# Side-chain replacements in a minibinder for ribosomal protein uL5

The target is large ribosomal subunit protein uL5 from Anaeromyxobacter sp.

Target sequence: MAARLKERYDKQLRAELMKELGFANPMQAPRLEKIVVNMGLGEAINNGKIIDASVEQLAAITGQKPVVTRARKSIANFKLRQGQSIGAMVTLRGDRMYEFFDRLVSIALPRVRDFKGVSPKAFDGKGNYTLGVREQIIFPEINYDKVEKIKGLNITVVTTARNDEEGRALLRHLGMPFRQ

Starting binder sequence: ELFKDFQELGNIPDAVLSVINLDDNDPDKYYVVQFSWFKDSDGDDQDPDIQIKAHIDGDILSVYKILLKKEKDKKKAKEIIKKIVKFLGVKLN

Structure prediction before any mutation:
């Protein structure tokens, strides 16, 4: 069963994007490729207990088991070229990607007190978007009573867009609450 | 030198460094880098206090955006960029 946002993209949003962006072929419409969620280094880099807590929380938020990368020695260019993050990381694709994006824009971000939107300018020139979130507790999957320390997240949304204008249109149609 | 920069970057509390390959089929070519520092626990919003956004093409890192909540942190951001460059073993464009 497909995620509801993926289903909406397939049945409605792709066509709207084609009309807005002037595409004749559905395969030209931009789509989400992957979402990478990282929880940080901080002072916890050498504390296995705090790293384990971060892994548990990230797993709860994303529904997928994270990979842990620790910065113990010099990082060779080889490991950089394999897409390495420092801390706990999850790469989401397919249904889990769309489910996460849906919860992010529909539940987590709207729960932020005095929320004014996210920056429409945080694209990388190639239609990919990066977002920093100060508090993991904005996600409903996190049990606030069991959180010992507030932890920040990086969320990277990789798209098939050719440029930032297409990427912004994609995320807006998917419900990203950009500020004016 | 490298160990010092590595240790200092790893000891920045509430920092997140993300290095993401954009092309799953070419691990040598292109990465997006996002560094976020959440130095104030009770900031005005969910945005980090310092954000450094860059891409890596080959072994060259190019910063495309620096976002600061406080202008006084500009010097700190430049110091962090140098540490990121040393930590990742890349060249700053």

All structures here are computed, and their binding effects are predicted rather than measured.

## S36L, F38Y and Y64S

Problem: Is predicted binding impaired by S36L, F38Y and Y64S?

Solution: Yes, severely, so the starting binder remains the parent, the best design so far. Leucine at strand position 36 cannot keep serine's hydrogen bond to target Asn154. The binder shifts, Tyr38 loses phenylalanine's packing around target Val133, and Ser64 only grazes target Asp124.

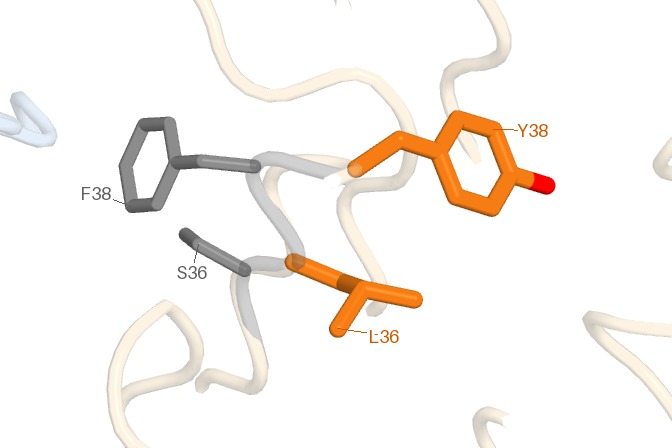
F38Y and S36L, with the old binder overlaid on the new pose; old side chains are gray, new ones orange and target residues blue, though none is near enough to appear here. The close-ups each come from a single predicted structure, whose polar contacts are dashed; a bond that most other predictions lack is treated as absent in the text.

## V16D, S18T and S36L

Problem: Would swapping the parent for the V16D, S18T, S36L design improve predicted binding?

Solution: No, it is a large setback. Thr18 preserves the hydrogen bonds to target Asn38 and Asn154, but Asp16 gives up valine's packing against both, and Leu36 again lacks serine's bond. A charge at position 16 may be costly to bury.

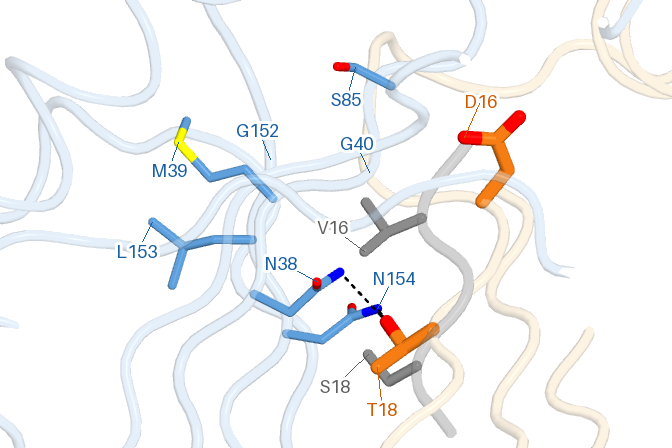
S18T and V16D beside target Asn38, Gly40 and Asn154.

## D14T, V19H and D45W

Problem: Say whether D14T, V19H and D45W hurt or help modelled binding.

Solution: They hurt greatly, leaving no reliable pose. In the parent, Asp14 pairs with target Lys149, Val19 rests on target Leu80, and the Asp45 backbone bonds to target Arg134. Removing acids near these basic residues may contribute.

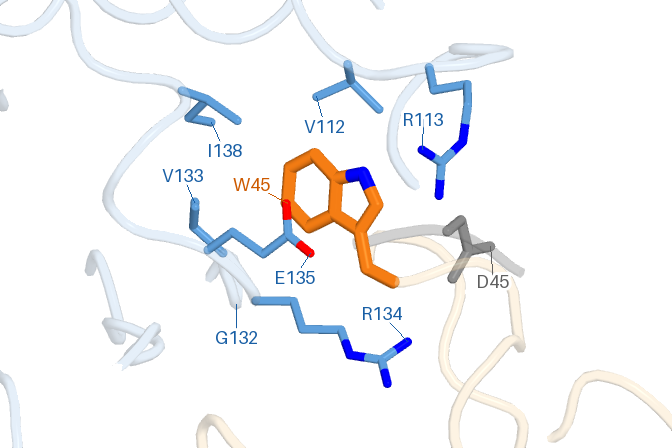
D45W near target Arg113, Arg134 and Glu135.

## P27D, F38Y and Q46D

Problem: Does the P27D, F38Y, Q46D design hold the target more tightly?

Solution: Seemingly not; its predicted grip loosens sharply and its placement is uncertain. The parent's Pro27 hardly meets the target, whereas Phe38 packs around target Val133 and Gln46 hydrogen-bonds to target Arg134 and Glu135. A shorter, acidic Asp46 could lose those bonds and repel the glutamate.

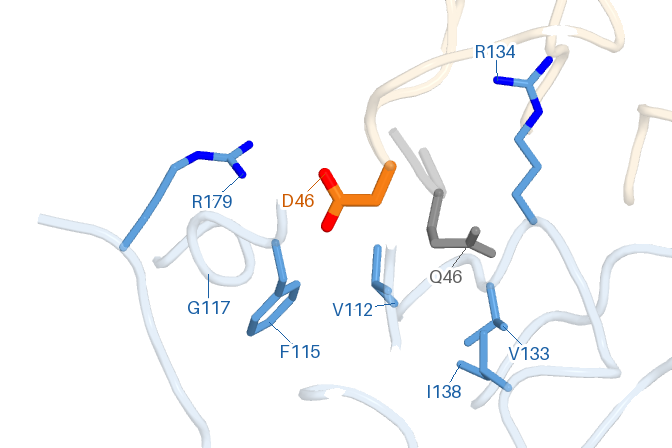
Q46D near target Val112, Val133 and Arg134.

## F6Y, P27E and Q46N

Problem: Are F6Y, P27E and Q46N favorable for binding?

Solution: They are predicted to be neutral, and the parent stays. Asn46 retains contact with target Val112 and the Arg134 backbone, suggesting that a shorter amide can serve. As the pose shifts, binder position 6 leaves target Ala71 and Arg72 for Ile45, Lys79, Leu80 and Gln84. Binder Glu27 finds no lasting partner.

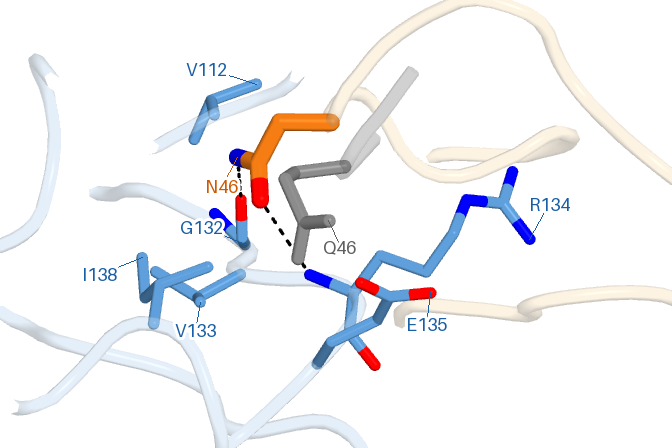
Q46N with target Val112, Gly132 and Arg134.

## S18T, Y31M and Q46N

Problem: Would S18T, Y31M and Q46N make the design bind any differently from the parent?

Solution: Probably more weakly, by prediction. Binder Thr18 keeps serine's bonds, and Asn46 behaves as before. Met31 still touches target Arg81 but loses tyrosine's hydrogen bonds to the target backbone at Leu80 and Arg81, though that alone need not explain the result.

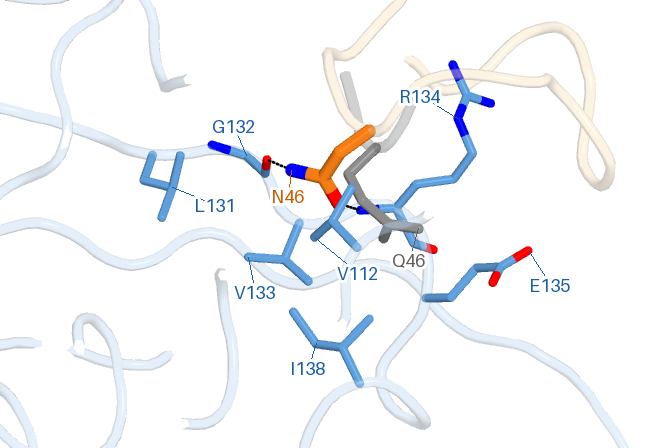
Q46N alongside target Val133, Arg134 and Glu135.

## V32E and S36Q

Problem: Do V32E and S36Q impair predicted binding?

Solution: Yes, heavily, and no dependable pose emerges. Glu32 puts an acid where valine lay near target Asp124, while Gln36 may be too long to reproduce serine's bond to target Asn154. Either could unsettle their shared strand.

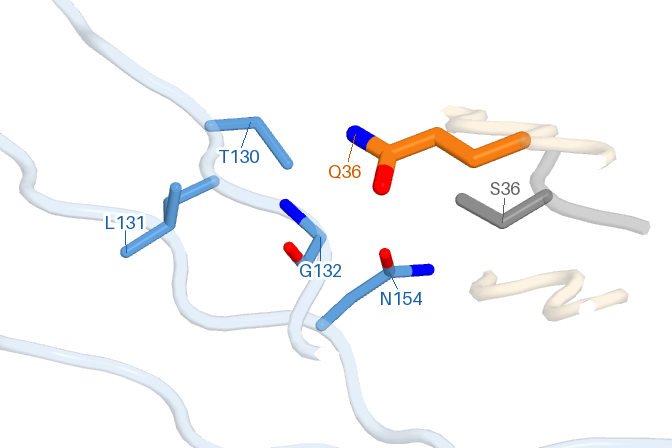
S36Q near target Thr130, Gly132 and Asn154.

## I20G, G43E and D49E

Problem: Would trading the parent for the I20G, G43E, D49E design be an improvement?

Solution: No, a major predicted setback, with no trustworthy pose. Gly20 removes the side chain that covers target Val36 and Thr156, and glycine generally destabilizes strands. The other replacements alter acidic groups near target Arg134, the salt-bridge partner of binder Asp49, and may also contribute.

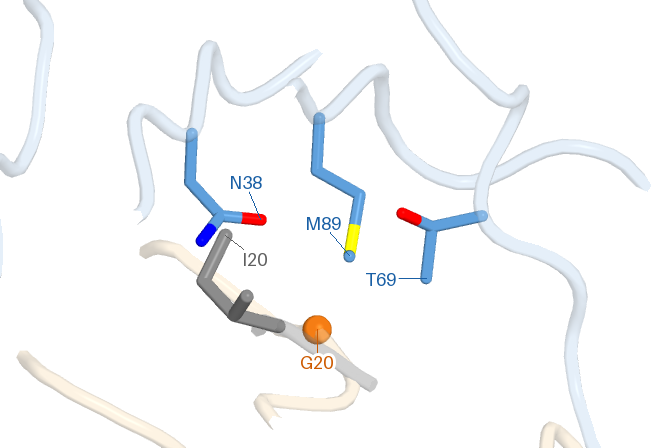
I20G, with the old binder overlaid on the new pose, near target Asn38, Thr69 and Met89.

## S18K, N21Q and Y64I

Problem: Do S18K, N21Q and Y64I hurt or help?

Solution: They hurt predicted binding badly, and the binder cannot be placed with confidence. Lysine may be too long for the site where Ser18 bonds to target Asn38 and Asn154. Also at risk are Asn21's backbone bond to target Lys34 and Tyr64's contact with target Asp124.

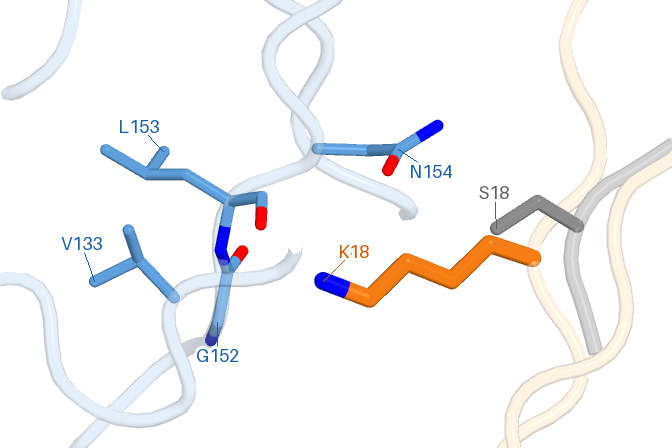
S18K, with the old binder overlaid on the new pose, near target Gly152, Leu153 and Asn154.

## Y31L and F38Y

Problem: Does the Y31L, F38Y design grip the target more tightly?

Solution: Seemingly not; its modelled grip stays similar, and the parent is kept. Leu31 loses tyrosine's bonds around target Leu80, and Tyr38 exchanges packing for a backbone bond to target Arg134. New contacts in the shifted pose, including a salt bridge from binder Glu1 to target Lys79, may compensate.

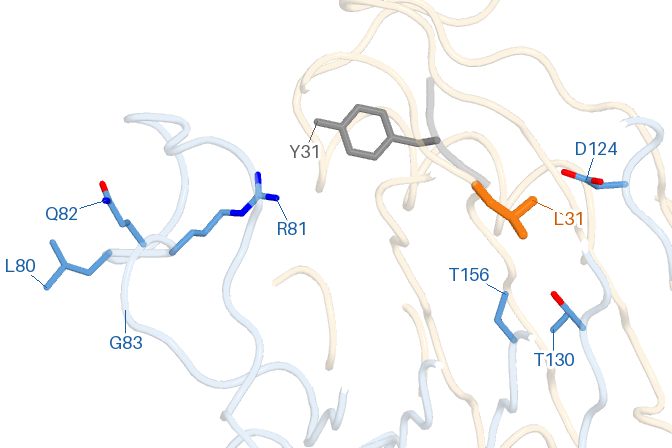
Y31L with target Leu80, Arg81, Asp124 and Thr130.

## V19I and P27W

Problem: Could you say whether V19I and P27W are favorable replacements?

Solution: They are predicted to be unfavorable. Ile19 stays against target Leu80 and adds a backbone bond to target Gln84, while Trp27 reaches target Lys79 and Arg81. These gains do not explain the decline, though elsewhere binder Phe38 loses touch with target Gly132.

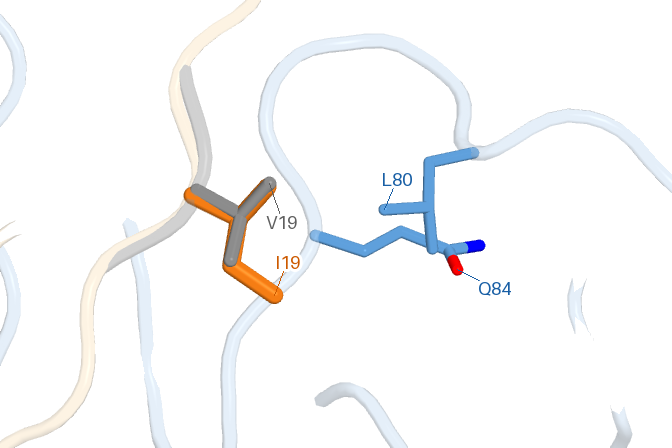
V19I beside target Leu80 and Gln84.

## D28G, K53S and Y64S

Problem: Would D28G, K53S and Y64S change how strongly the design binds?

Solution: Yes, it is predicted to bind more strongly, and it becomes the parent. Ser64 hydrogen-bonds to the backbone of target Asp124, a residue tyrosine only leaned on. Ser53 drops lysine's bonds to target Thr130 and also meets that aspartate, while binder Gln51 bonds to the threonine's backbone. Smaller side chains may let these strands settle closer, outweighing the loss of Asp28's salt bridge to target Arg81.

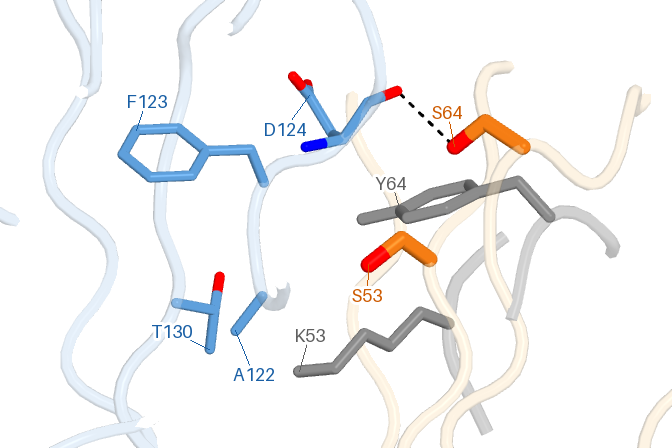
K53S and Y64S near target Phe123, Asp124 and Thr130.

## L17I, F38W and D49E

Problem: Is binding impaired by L17I, F38W and D49E?

Solution: Yes, predicted binding weakens. Local contacts do not show why: Ile17 keeps its backbone bond and adds target Ile86, Trp38 retains phenylalanine's partners, and Glu49 still pairs with target Arg134. The pose shifts, however, costing binder Val16 its packing on target Leu153 and its backbone bond to target Asn154.

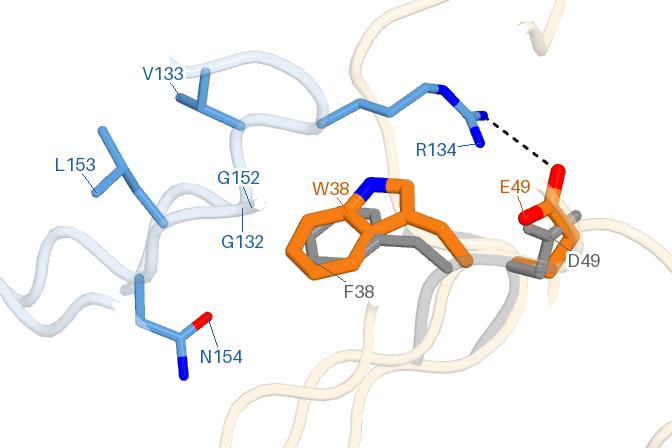
F38W and D49E beside target Gly132, Arg134 and Gly152.

## V19Q and F87L

Problem: Would exchanging the parent for the V19Q, F87L design improve predicted binding?

Solution: No, it is a lateral move and is not kept. Binder Val19 has no steady partner in this parent, and Gln19 merely brushes the target. Leu87 loses phenylalanine's packing against target Ile86, which suggests that this helix contact is dispensable.

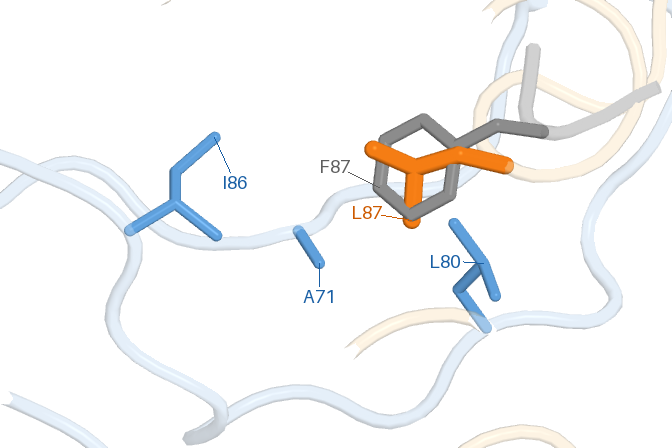
F87L near target Ala71, Leu80 and Ile86.

## E1N, Y30L and F35S

Problem: Say whether E1N, Y30L and F35S hurt or help.

Solution: They help predicted binding, giving a new parent. Ser35 hydrogen-bonds to target Asn154, which phenylalanine scarcely reached; binder positions 1 and 30 have no stable contact before or after. Binder Tyr31 moves onto target Asp124, Thr130 and Thr156, while binder Gln34 loses its bonds to target Thr130 and Asn154. The strand seems to realign, perhaps helped by the small polar serine.

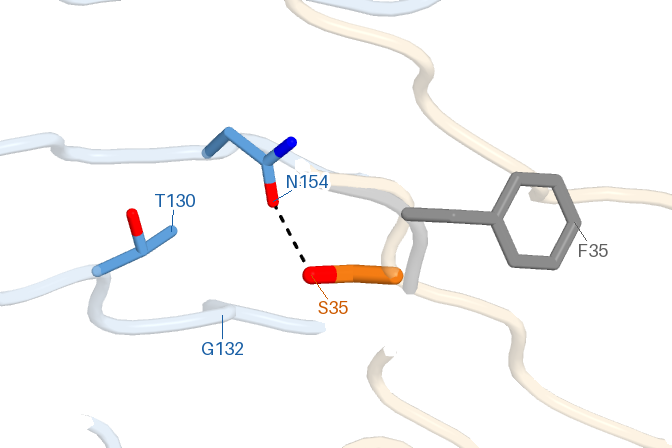
F35S, with the old binder overlaid on the new pose, near target Thr130, Gly132 and Asn154.

## D14P, Y31L and F87L

Problem: Does the D14P, Y31L, F87L design hold on more tightly?

Solution: Seemingly not; its predicted hold is similar, so the parent stays. Pro14 gains contact with target Leu41, and Leu87 moves from target Ile75 and Ile86 to Asn77 and Leu80. Of tyrosine's partners, Leu31 keeps only target Asp124. Gains and losses may cancel.

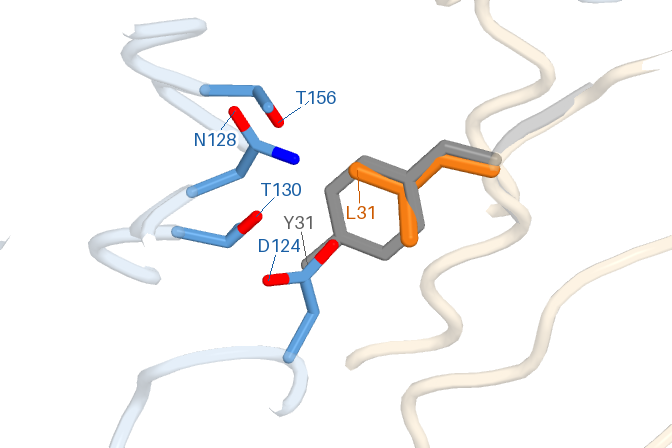
Y31L with target Asp124, Asn128, Thr130 and Thr156.

## Y31L and D44K

Problem: Is combining Y31L with D44K favorable for binding?

Solution: Yes, slightly, in the prediction, and both are kept. The contacts offer little explanation. Leu31 again retains only target Asp124, and Lys44 replaces aspartate's salt bridge to target Arg113 with a nearby like charge. Neither replacement can be credited alone.

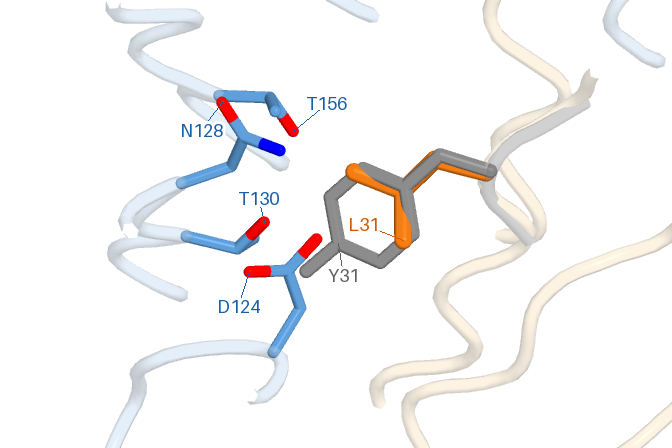
Y31L beside target Asp124, Thr130 and Thr156.

## What the target wants

The best design carries E1N, D28G, Y30L, Y31L, F35S, D44K, K53S and Y64S, and its predicted binding is far better than the starting binder's.

Final sequence: NLFKDFQELGNIPDAVLSVINLDDNDPGKLLVVQSSWFKDSDGKDQDPDIQISAHIDGDILSVSKILLKKEKDKKKAKEIIKKIVKFLGVKLN

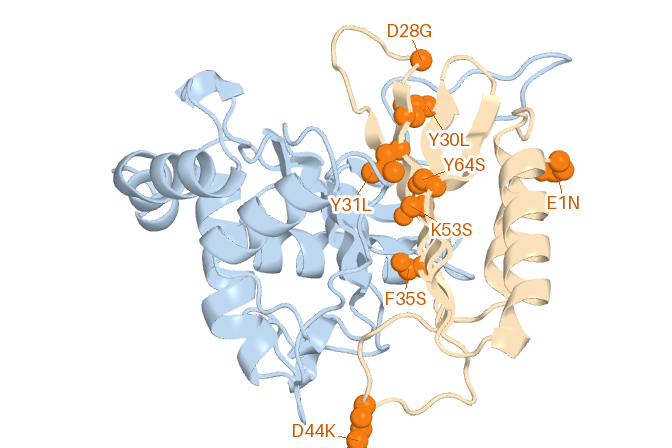
The final complex, with the target pale blue, the binder pale orange and side chains that differ from the start as orange spheres.

The predictions favor binder strands that combine nonpolar packing with short hydrogen-bonding side chains. Val16, Ile20 and neighboring Leu22 cover the target's sheet, Ser18 bonds to target Asn38 and Asn154, and Ser35 also reaches the latter. Binder Val33, Ser35 and Trp37 now hold contacts first made by Gln34, Ser36 and Phe38, suggesting that the target prefers a serine facing its Asn154 and an aromatic ring near its Val133, whichever position supplies them.

The predictions also favor small polar residues at binder positions 53 and 64, beside target Asp124, and a neutral amide at position 46, against the backbone of target Arg134. Binder positions 31 and 87 tolerate leucine.

Designs fare poorly with charges at binder positions 16, 18 or 46, glycine at 20, or a larger residue replacing Ser36 while it faces target Asn154. Because every replacement comes with others, these preferences remain inferences.